Side-chain edits to a minibinder against a MalT-like TPR protein

The target is the MalT-like TPR region domain-containing protein from Rhizobium sp. Root1220.

Target sequence: MLEDLKSIGQVTEALDVVERTVRNIELKGDVLYMPELLRVNGDLLLTNSAHHEEAEERFLQSIDMSRVQGALGWQIRAANDLAELMVANRRFDDARNLLQPLFNQFAEGAETAELKRARLLLTS

Starting binder sequence: MSLVEKLVEVLRKIQETASEIVAEKDSEKLKKLVEKLKEEADEFVDLVEQLSPEEKEYFQRNKKGE

The predicted pose of the binder on its target:
């Protein structure tokens, strides 16, 4: 109980740090690195089930910004996080519809950690 | 190490520290990880502030993470 409250407080502070960083980068106009910051924000939000809808929003923002930038590596990484959340909520068709098109854009035989994770999620 | 290379490395450190925070259950270890995250975030913002207009244009035209 007390340890759980202390841990929640520390994760909340981490969220504050990341959200402040996102706002600072937006104000400076250099959004090139924003997709990964948004993904990290989403992952931290997932530590509390009350924030899962907000986490999904952060992942979707990360995916879309990565897509616009053509950053496939960041795109699949954020899509994996969202797909895992979708699978945990028994949204299997949503996860497959998200991941399959992205997975297909990588060269045959590519074996990054992100692609291995995507393959597992697609076959689960 | 170039400014761009430092930015990429600090972003990677932020990703690693955040992953550790997500997985950590001990509140005292979490406190140290959050302090580390603060330092990394501050460094990241400072490095972004140092980017020249030319360096910012180069990144906008060239994809990161490919």
């Amino acid at each position: 109980m007390l340890e759980d409250l202390k841990s929640i407080g520390q994760v909340t502070e981490a969220l504050d740090v990341v959200e402040r960083t996102v706002r600072n980068i937006e104000l400076k106009g250099d959004v090139l690195y924003m997709p990964e910051l948004l993904r990290v924000n989403g992952d931290l939000l997932l530590t509390n089930s009350a924030h899962h809808e907000e986490a999904e929003e952060r992942f979707l923002q990360s995916i879309d910004m990565s897509r616009v930038q053509g950053a496939l590596g960041w795109q699949i990484r954020a899509a994996n996080d969202l797909a895992e959340l979708m699978v945990a909520n028994r949204r299997f068709d949503d996860a497959r519809n998200l991941l399959q098109p992205l997975f297909n854009q990588f060269a045959e035989g590519a074996e990054t950690a992100e692609l291995k994770r995507a393959r597992l999620l697609l076959t689960s | 190490m170039s400014l761009v290379e430092k930015l990429v490395e600090v972003l990677r450190k932020i990703q690693e520290t955040a992953s550790e925070i997500v997985a950590e259950k001990d509140s005292e270890k979490l406190k140290k990880l959050v302090e580390k995250l603060k330092e990394e975030a501050d460094e990241f913002v400072d490095l972004v502030e140092q980017l020249s207009p030319e360096e910012k244009e180069y990144f906008q035209r060239n994809k990161k993470g490919e």

All structures are predictions, and each effect comes from comparing computed interfaces rather than from measurement.

Variant 1 changes binder leucine 30 to alanine, and predicted affinity decreases relative to the reference, the best design so far and initially the starting sequence. Leu30, in the binder's second helix, rests against target Ser7 and Gln10. Alanine probably leaves this space underfilled, although the variant cannot be placed reliably enough to tell.

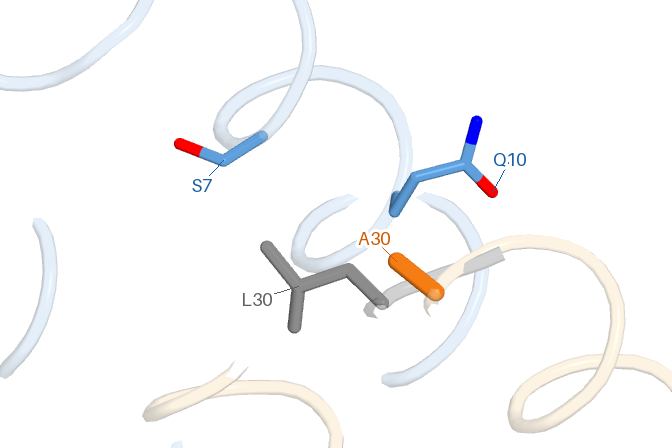
Binder leucine 30 to alanine beside target Ser7 and Gln10, with the old side chain gray, the new one orange and target residues blue. Throughout, dashed lines are the polar contacts of just the one model drawn; only those that persist from model to model count as bonds in the text.

In variant 2, binder serine 27 to tryptophan lowers predicted affinity. Ser27, at the start of the second helix, hydrogen-bonds to target Glu3 through both backbone and side chain, and lies against target Lys6. The bulky indole may be unable to reproduce the close approach of a small hydroxyl, but the modelled pose is uncertain.

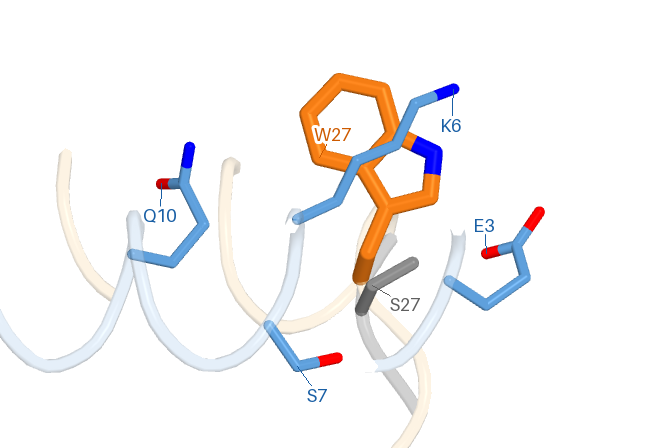
Binder serine 27 to tryptophan, with target Glu3, Lys6, Ser7 and Gln10.

Variant 3 combines binder serine 27 to glutamine with leucine 30 to asparagine, and predicted affinity falls sharply. Glutamine lengthens the side chain that bonded to target Glu3, while asparagine puts a polar amide where leucine met target Ser7 and Gln10. No dependable complex emerges, and the two effects cannot be separated.

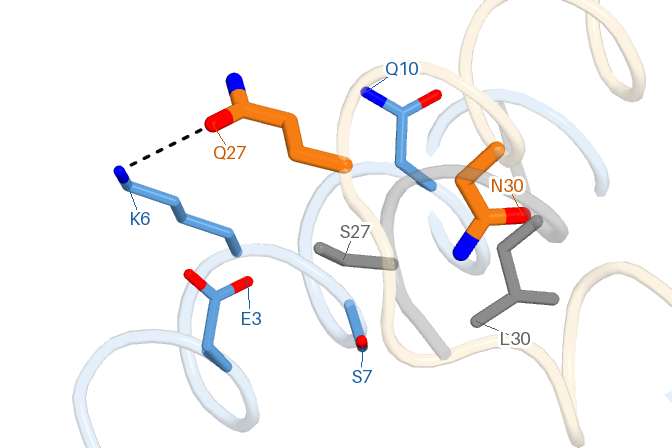
Binder serine 27 to glutamine and leucine 30 to asparagine, near target Glu3, Lys6, Ser7 and Gln10.

With binder alanine 41 to tryptophan, variant 4 shows a large decrease in predicted affinity. Ala41, in the second helix, only grazes target Val17 and Thr21. Such light contact need not mean spare room, and tryptophan may hold the helices apart, though its placement is unresolved.

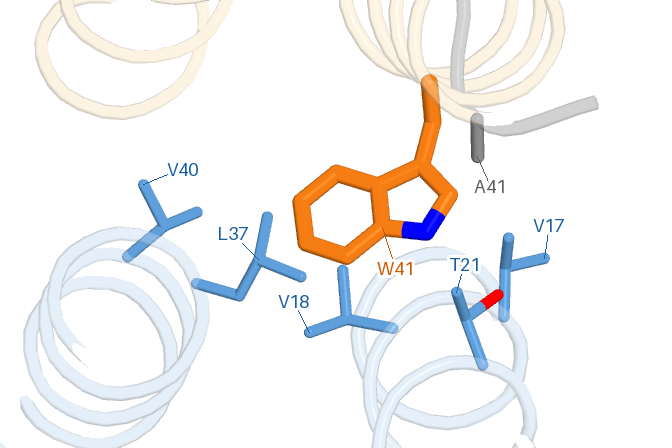
Binder alanine 41 to tryptophan, with target Val17, Val18, Thr21, Leu37 and Val40.

Variant 5 changes binder alanine 41 to lysine, and predicted affinity again drops steeply. The pose is unreliable, but lysine would bring length and charge to the spot facing target Val17 and Thr21. Since an aromatic ring and a flexible charged chain fare alike, limited space is the simplest inference.

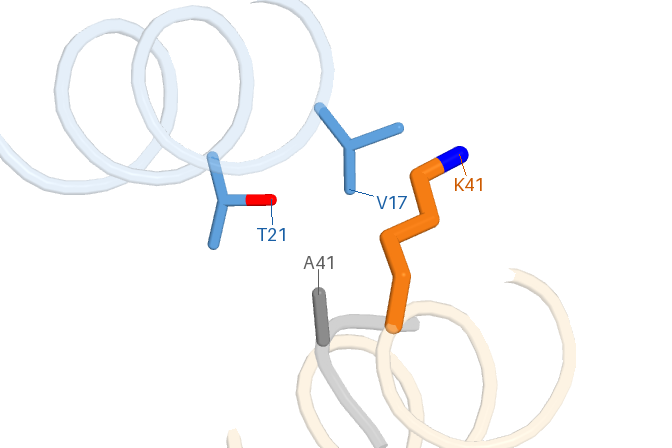
Binder alanine 41 to lysine, with target Val17 and Thr21.

Variant 6 pairs binder lysine 25 to methionine with valine 45 to leucine, giving a large decrease in predicted affinity. Lys25, in the loop between the first two helices, makes a backbone hydrogen bond to target Ser7, and Val45, in the second helix, touches target Asn24. Methionine could in principle keep that bond, and leucine is only modestly larger than valine. With the binding mode uncertain, these contacts do not explain the loss.

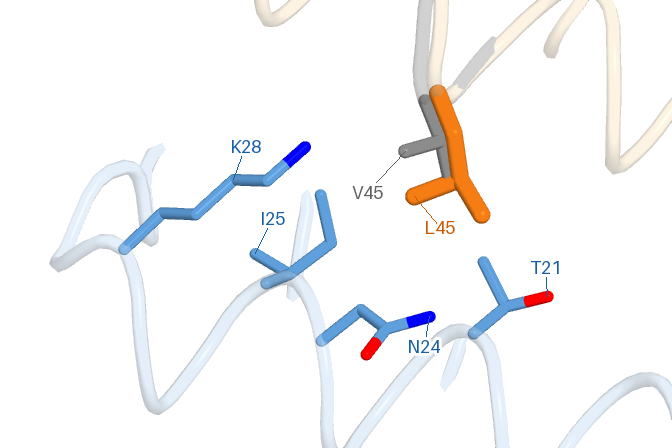
Binder valine 45 to leucine, with target Thr21, Asn24, Ile25 and Lys28.

In variant 7, binder valine 22 to phenylalanine greatly reduces predicted affinity. Val22, near the end of the first helix, sits against target Asp43 and Leu44. The ring may be too large for a site that accommodates a compact branched side chain, although no trustworthy pose is available to show a clash.

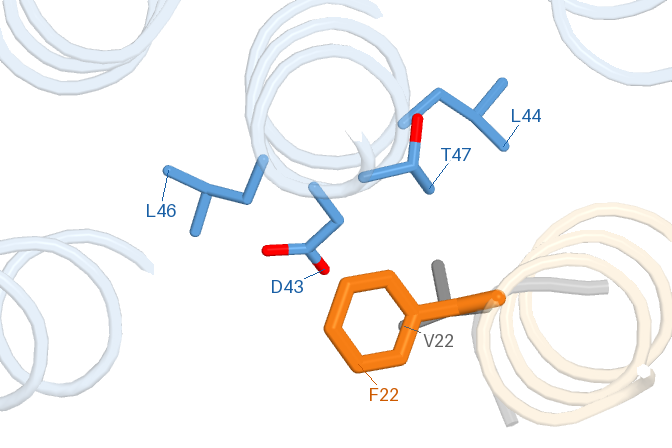
Binder valine 22 to phenylalanine, with target Asp43, Leu44, Leu46 and Thr47.

Variant 8 introduces binder serine 27 to isoleucine and valine 34 to tyrosine, and predicted affinity decreases substantially. Isoleucine lacks the hydroxyl that serine offers target Glu3. Tyrosine adds bulk in the second helix, where Val34 nestles among target Gln10, Glu13 and Ala14. Either edit could be responsible, and the modelled arrangement is too uncertain to distinguish them.

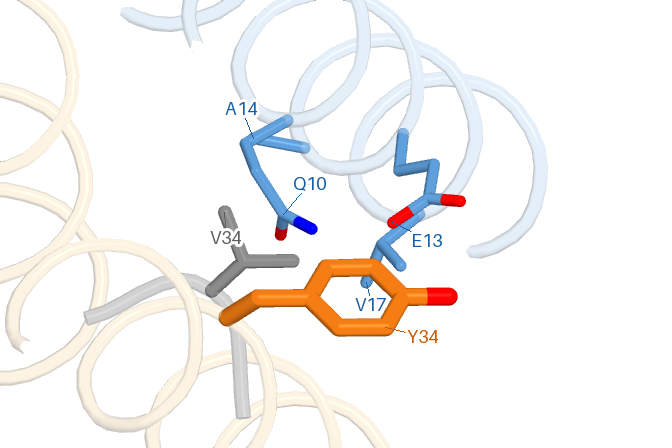
Binder valine 34 to tyrosine, with target Gln10, Glu13, Ala14 and Val17.

Variant 9 combines binder leucine 11 to phenylalanine with lysine 64 to methionine, and predicted affinity increases greatly. In the first helix, Phe11 keeps leucine's contacts with target Tyr33, Glu36 and Leu37 but gives up target Trp74. Met64, in the C-terminal tail, now lies against that tryptophan, whereas lysine had no consistent partner. Binder Phe44 also reaches target Thr21. An aromatic ring beside tyrosine and a flexible nonpolar chain against tryptophan are both plausible gains, so neither takes sole credit. Both are carried into the new reference.

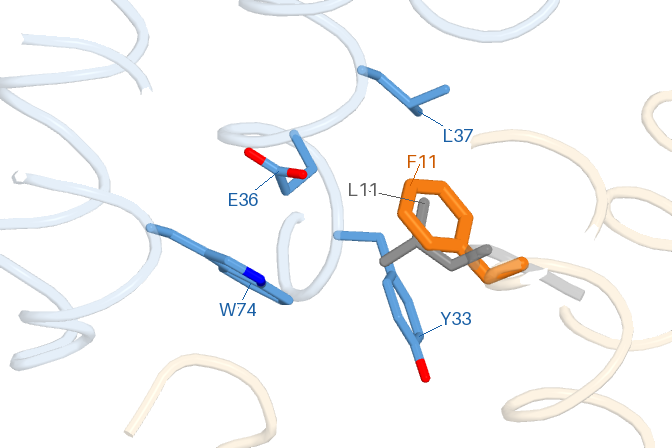
Binder leucine 11 to phenylalanine, with target Tyr33, Glu36, Leu37 and Trp74.

In variant 10, binder glutamine 60 to lysine raises predicted affinity. Gln60, in the third helix, merely brushes a target loop at Leu32, whereas lysine settles against it, and binder Met64 gains contact with target Gln69. Lysine forms no salt bridge here, so the benefit probably comes from its hydrocarbon stem covering the leucine. This variant becomes the reference.

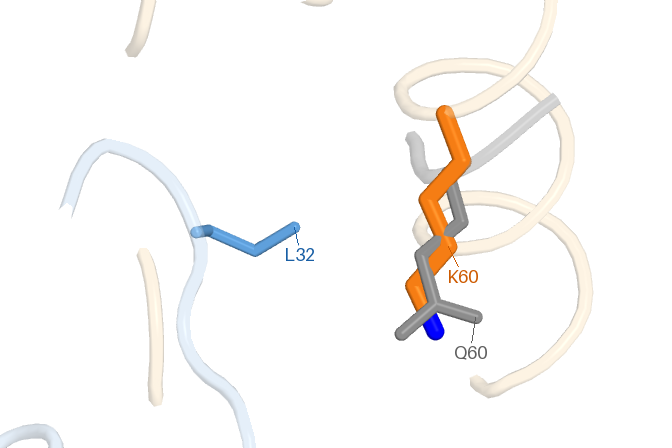
Binder glutamine 60 to lysine, with target Leu32.

Predicted affinity decreases in variant 11, which changes binder leucine 7 to histidine. Leu7, in the first helix, leans on target Tyr33, and histidine keeps that contact while adding a hydrogen bond. However, binder Phe44 loses target Thr21, binder Met64 loses target Trp74, and binder Glu35 approaches the similarly charged target Glu13. The new bond apparently does not compensate for these shifts.

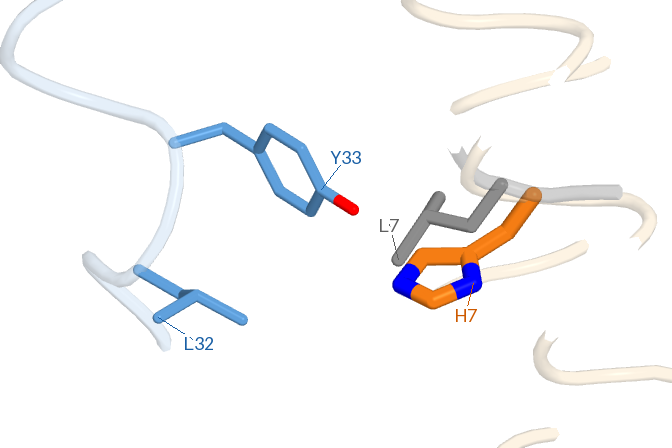
Binder leucine 7 to histidine, with target Leu32 and Tyr33.

Variant 12 joins binder lysine 25 to glycine with lysine 31 to leucine, and predicted affinity is much lower. Leu31, in the second helix, preserves lysine's contact with target Gln10. Gly25 retains only a faint touch on target Ser7 in place of the backbone hydrogen bond. Nearby, binder Ser27 loses its bonds to target Glu3, which outweighs any apparent relief from binder Asp26 leaving that same acid. Glycine may loosen the loop, but its effect is not isolated.

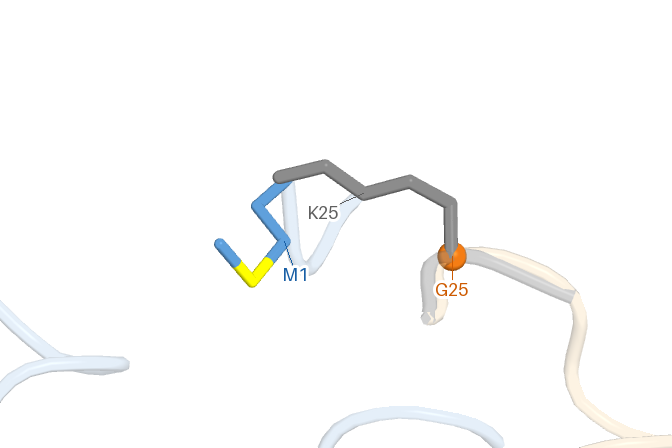
Binder lysine 25 to glycine, with target Met1.

Variant 13, binder valine 34 to serine, leaves predicted affinity essentially unchanged. Serine trades valine's packing against target Gln10, Glu13 and Ala14 for a hydrogen bond to the Gln10 backbone. Binder Lys38 loses its salt bridge to target Glu13 and nears the positive target Arg20, while binder Ala18 leaves target Val40. The new bond may offset these losses, and the reference keeps valine.

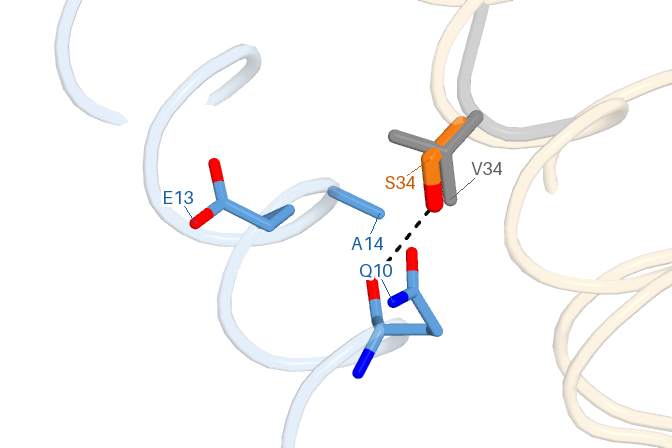
Binder valine 34 to serine, with target Gln10, Glu13 and Ala14.

In variant 14, binder glutamine 15 to arginine increases predicted affinity. This first-helix position exchanges a hydrogen bond to target Glu36 for a salt bridge. The charge pairing seems to outweigh both the nearby positive charges of target Arg39 and Arg77 and the loss of contact between binder Ala18 and target Val40. Arg15 is carried into the reference.

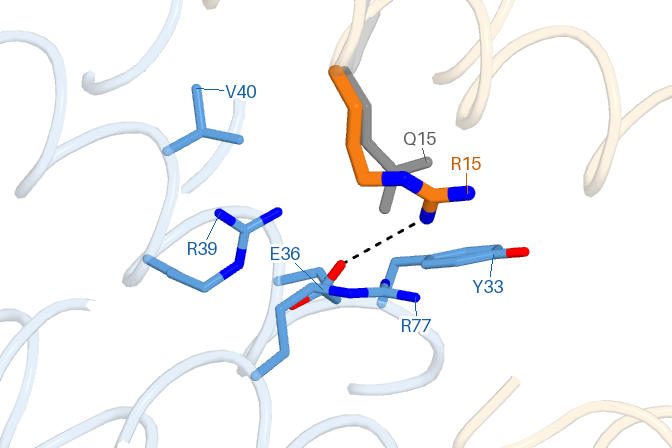
Binder glutamine 15 to arginine, with target Tyr33, Glu36, Arg39, Val40 and Arg77.

Variant 15 changes binder phenylalanine 44 to proline, and a large decrease in predicted affinity follows. Phe44 spans target Thr21, Ile25 and Tyr33 from within the second helix. Proline removes that broad nonpolar surface and lacks the backbone amide hydrogen that a helix needs. Both may contribute, as the variant has no well-defined position on the target.

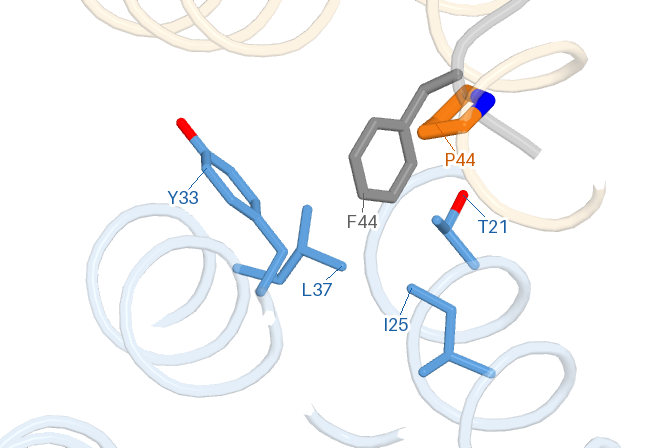
Binder phenylalanine 44 to proline, with target Thr21, Ile25, Tyr33 and Leu37.

For variant 16, binder phenylalanine 11 to tryptophan, predicted affinity goes down. Tryptophan keeps target Tyr33, Glu36 and Leu37, reaches target Val40 and hydrogen-bonds to Glu36. Binder Asp42 also gains a salt bridge to target Arg20. Yet binder Arg15 loses its salt bridge to Glu36, suggesting that the indole competes for this carboxylate and displaces a more valuable interaction.

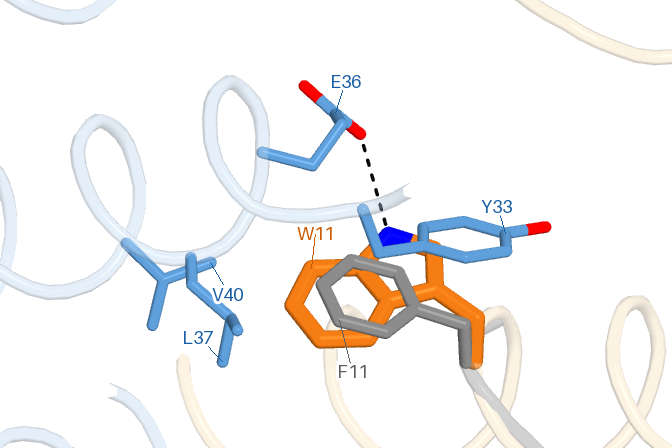
Binder phenylalanine 11 to tryptophan, with target Tyr33, Glu36, Leu37 and Val40.

Variant 17 combines binder phenylalanine 11 to leucine with serine 27 to alanine, and predicted affinity declines sharply. Leu11 retains target Glu36 but loses Tyr33 and Leu37. Ala27 still touches target Lys6 but no longer bonds to Glu3. Binder Asp26 moves away from Glu3, and binder Phe44 and Val45 lose target Thr21 and Asn24, respectively. Separate parts of the interface loosen together, so the cost cannot be assigned to either edit.

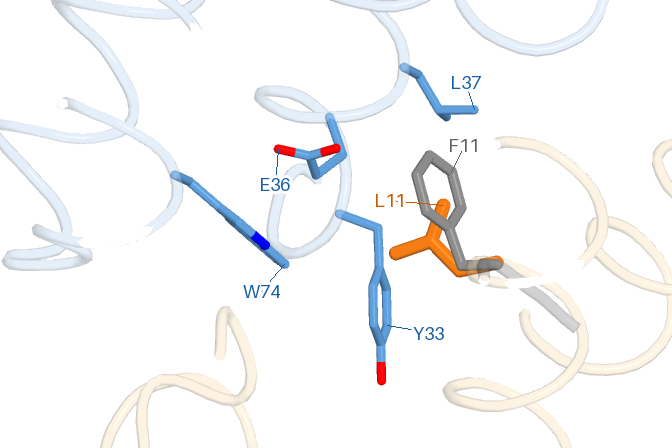
Binder phenylalanine 11 to leucine, with target Tyr33, Glu36, Leu37 and Trp74.

Variant 18 applies binder leucine 30 to alanine to the current reference, and here the decrease in predicted affinity is large. Leucine covers target Ser7, Gln10 and Val11, whereas alanine reaches only Gln10. Binder Ile21 and Val22 both lose target Leu44, and Val22 also loses Asp43, although binder Phe11 gains target Val40 and binder Met64 gains target Ala71. Together with variant 1, this suggests that leucine's bulk helps seat this end of the binder.

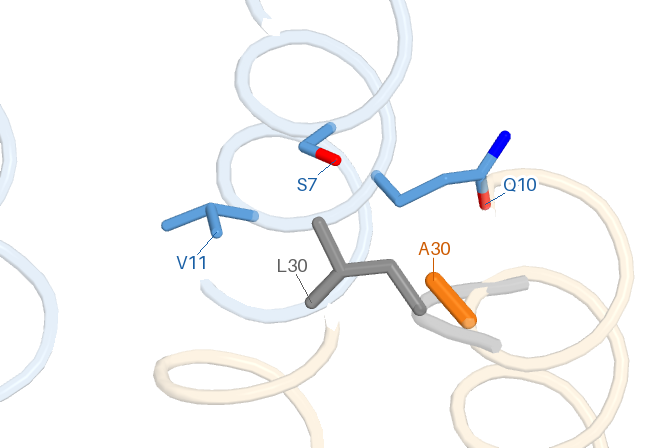
Binder leucine 30 to alanine, with target Ser7, Gln10 and Val11.

The best design overall is variant 14, which carries leucine 11 to phenylalanine, glutamine 15 to arginine, glutamine 60 to lysine and lysine 64 to methionine. Its interface is modelled with confidence, and its predicted affinity is far above that of the starting design.

Final binder sequence: MSLVEKLVEVFRKIRETASEIVAEKDSEKLKKLVEKLKEEADEFVDLVEQLSPEEKEYFKRNKMGE

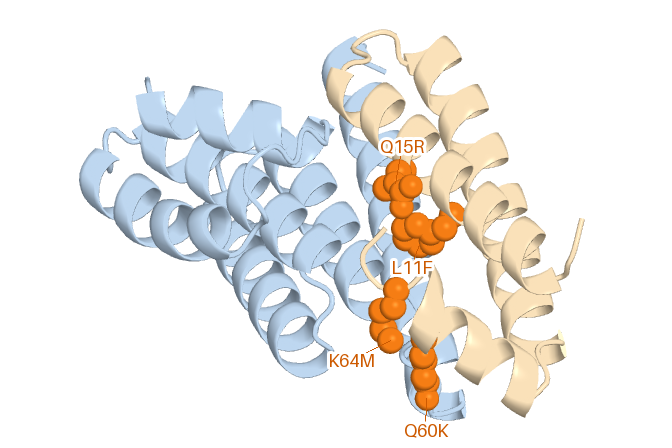
The whole final complex, with the target pale blue, the binder pale orange and side chains that differ from the start as orange spheres.

The predictions favor a binder that covers the target's nonpolar patches with closely sized side chains. Binder Leu7, Phe11 and Phe44 gather around target Tyr33, with Phe44 extending to Thr21 and Ile25. Leucine suits binder position 30, against target Ser7, Gln10 and Val11, and binder Ile21 and Val22 cover target Leu44. Long, flexible side chains appear to suit the binder's C-terminal end, with Lys60 on target Leu32 and Met64 on target Trp74, although Met64 was gained only together with Phe11.

Among polar contacts, the predictions favor arginine at binder position 15 to pair with target Glu36, serine at 27 to bond with target Glu3, and a loop that keeps the Lys25 backbone on target Ser7. Binder position 34 accepts either valine or serine. They disfavor large side chains at binder position 41, aromatic bulk at 22 or 27, alanine at 30 and proline at 44. They also disfavor histidine at 7 and tryptophan at 11, where an added hydrogen bond comes with the loss of established contacts elsewhere.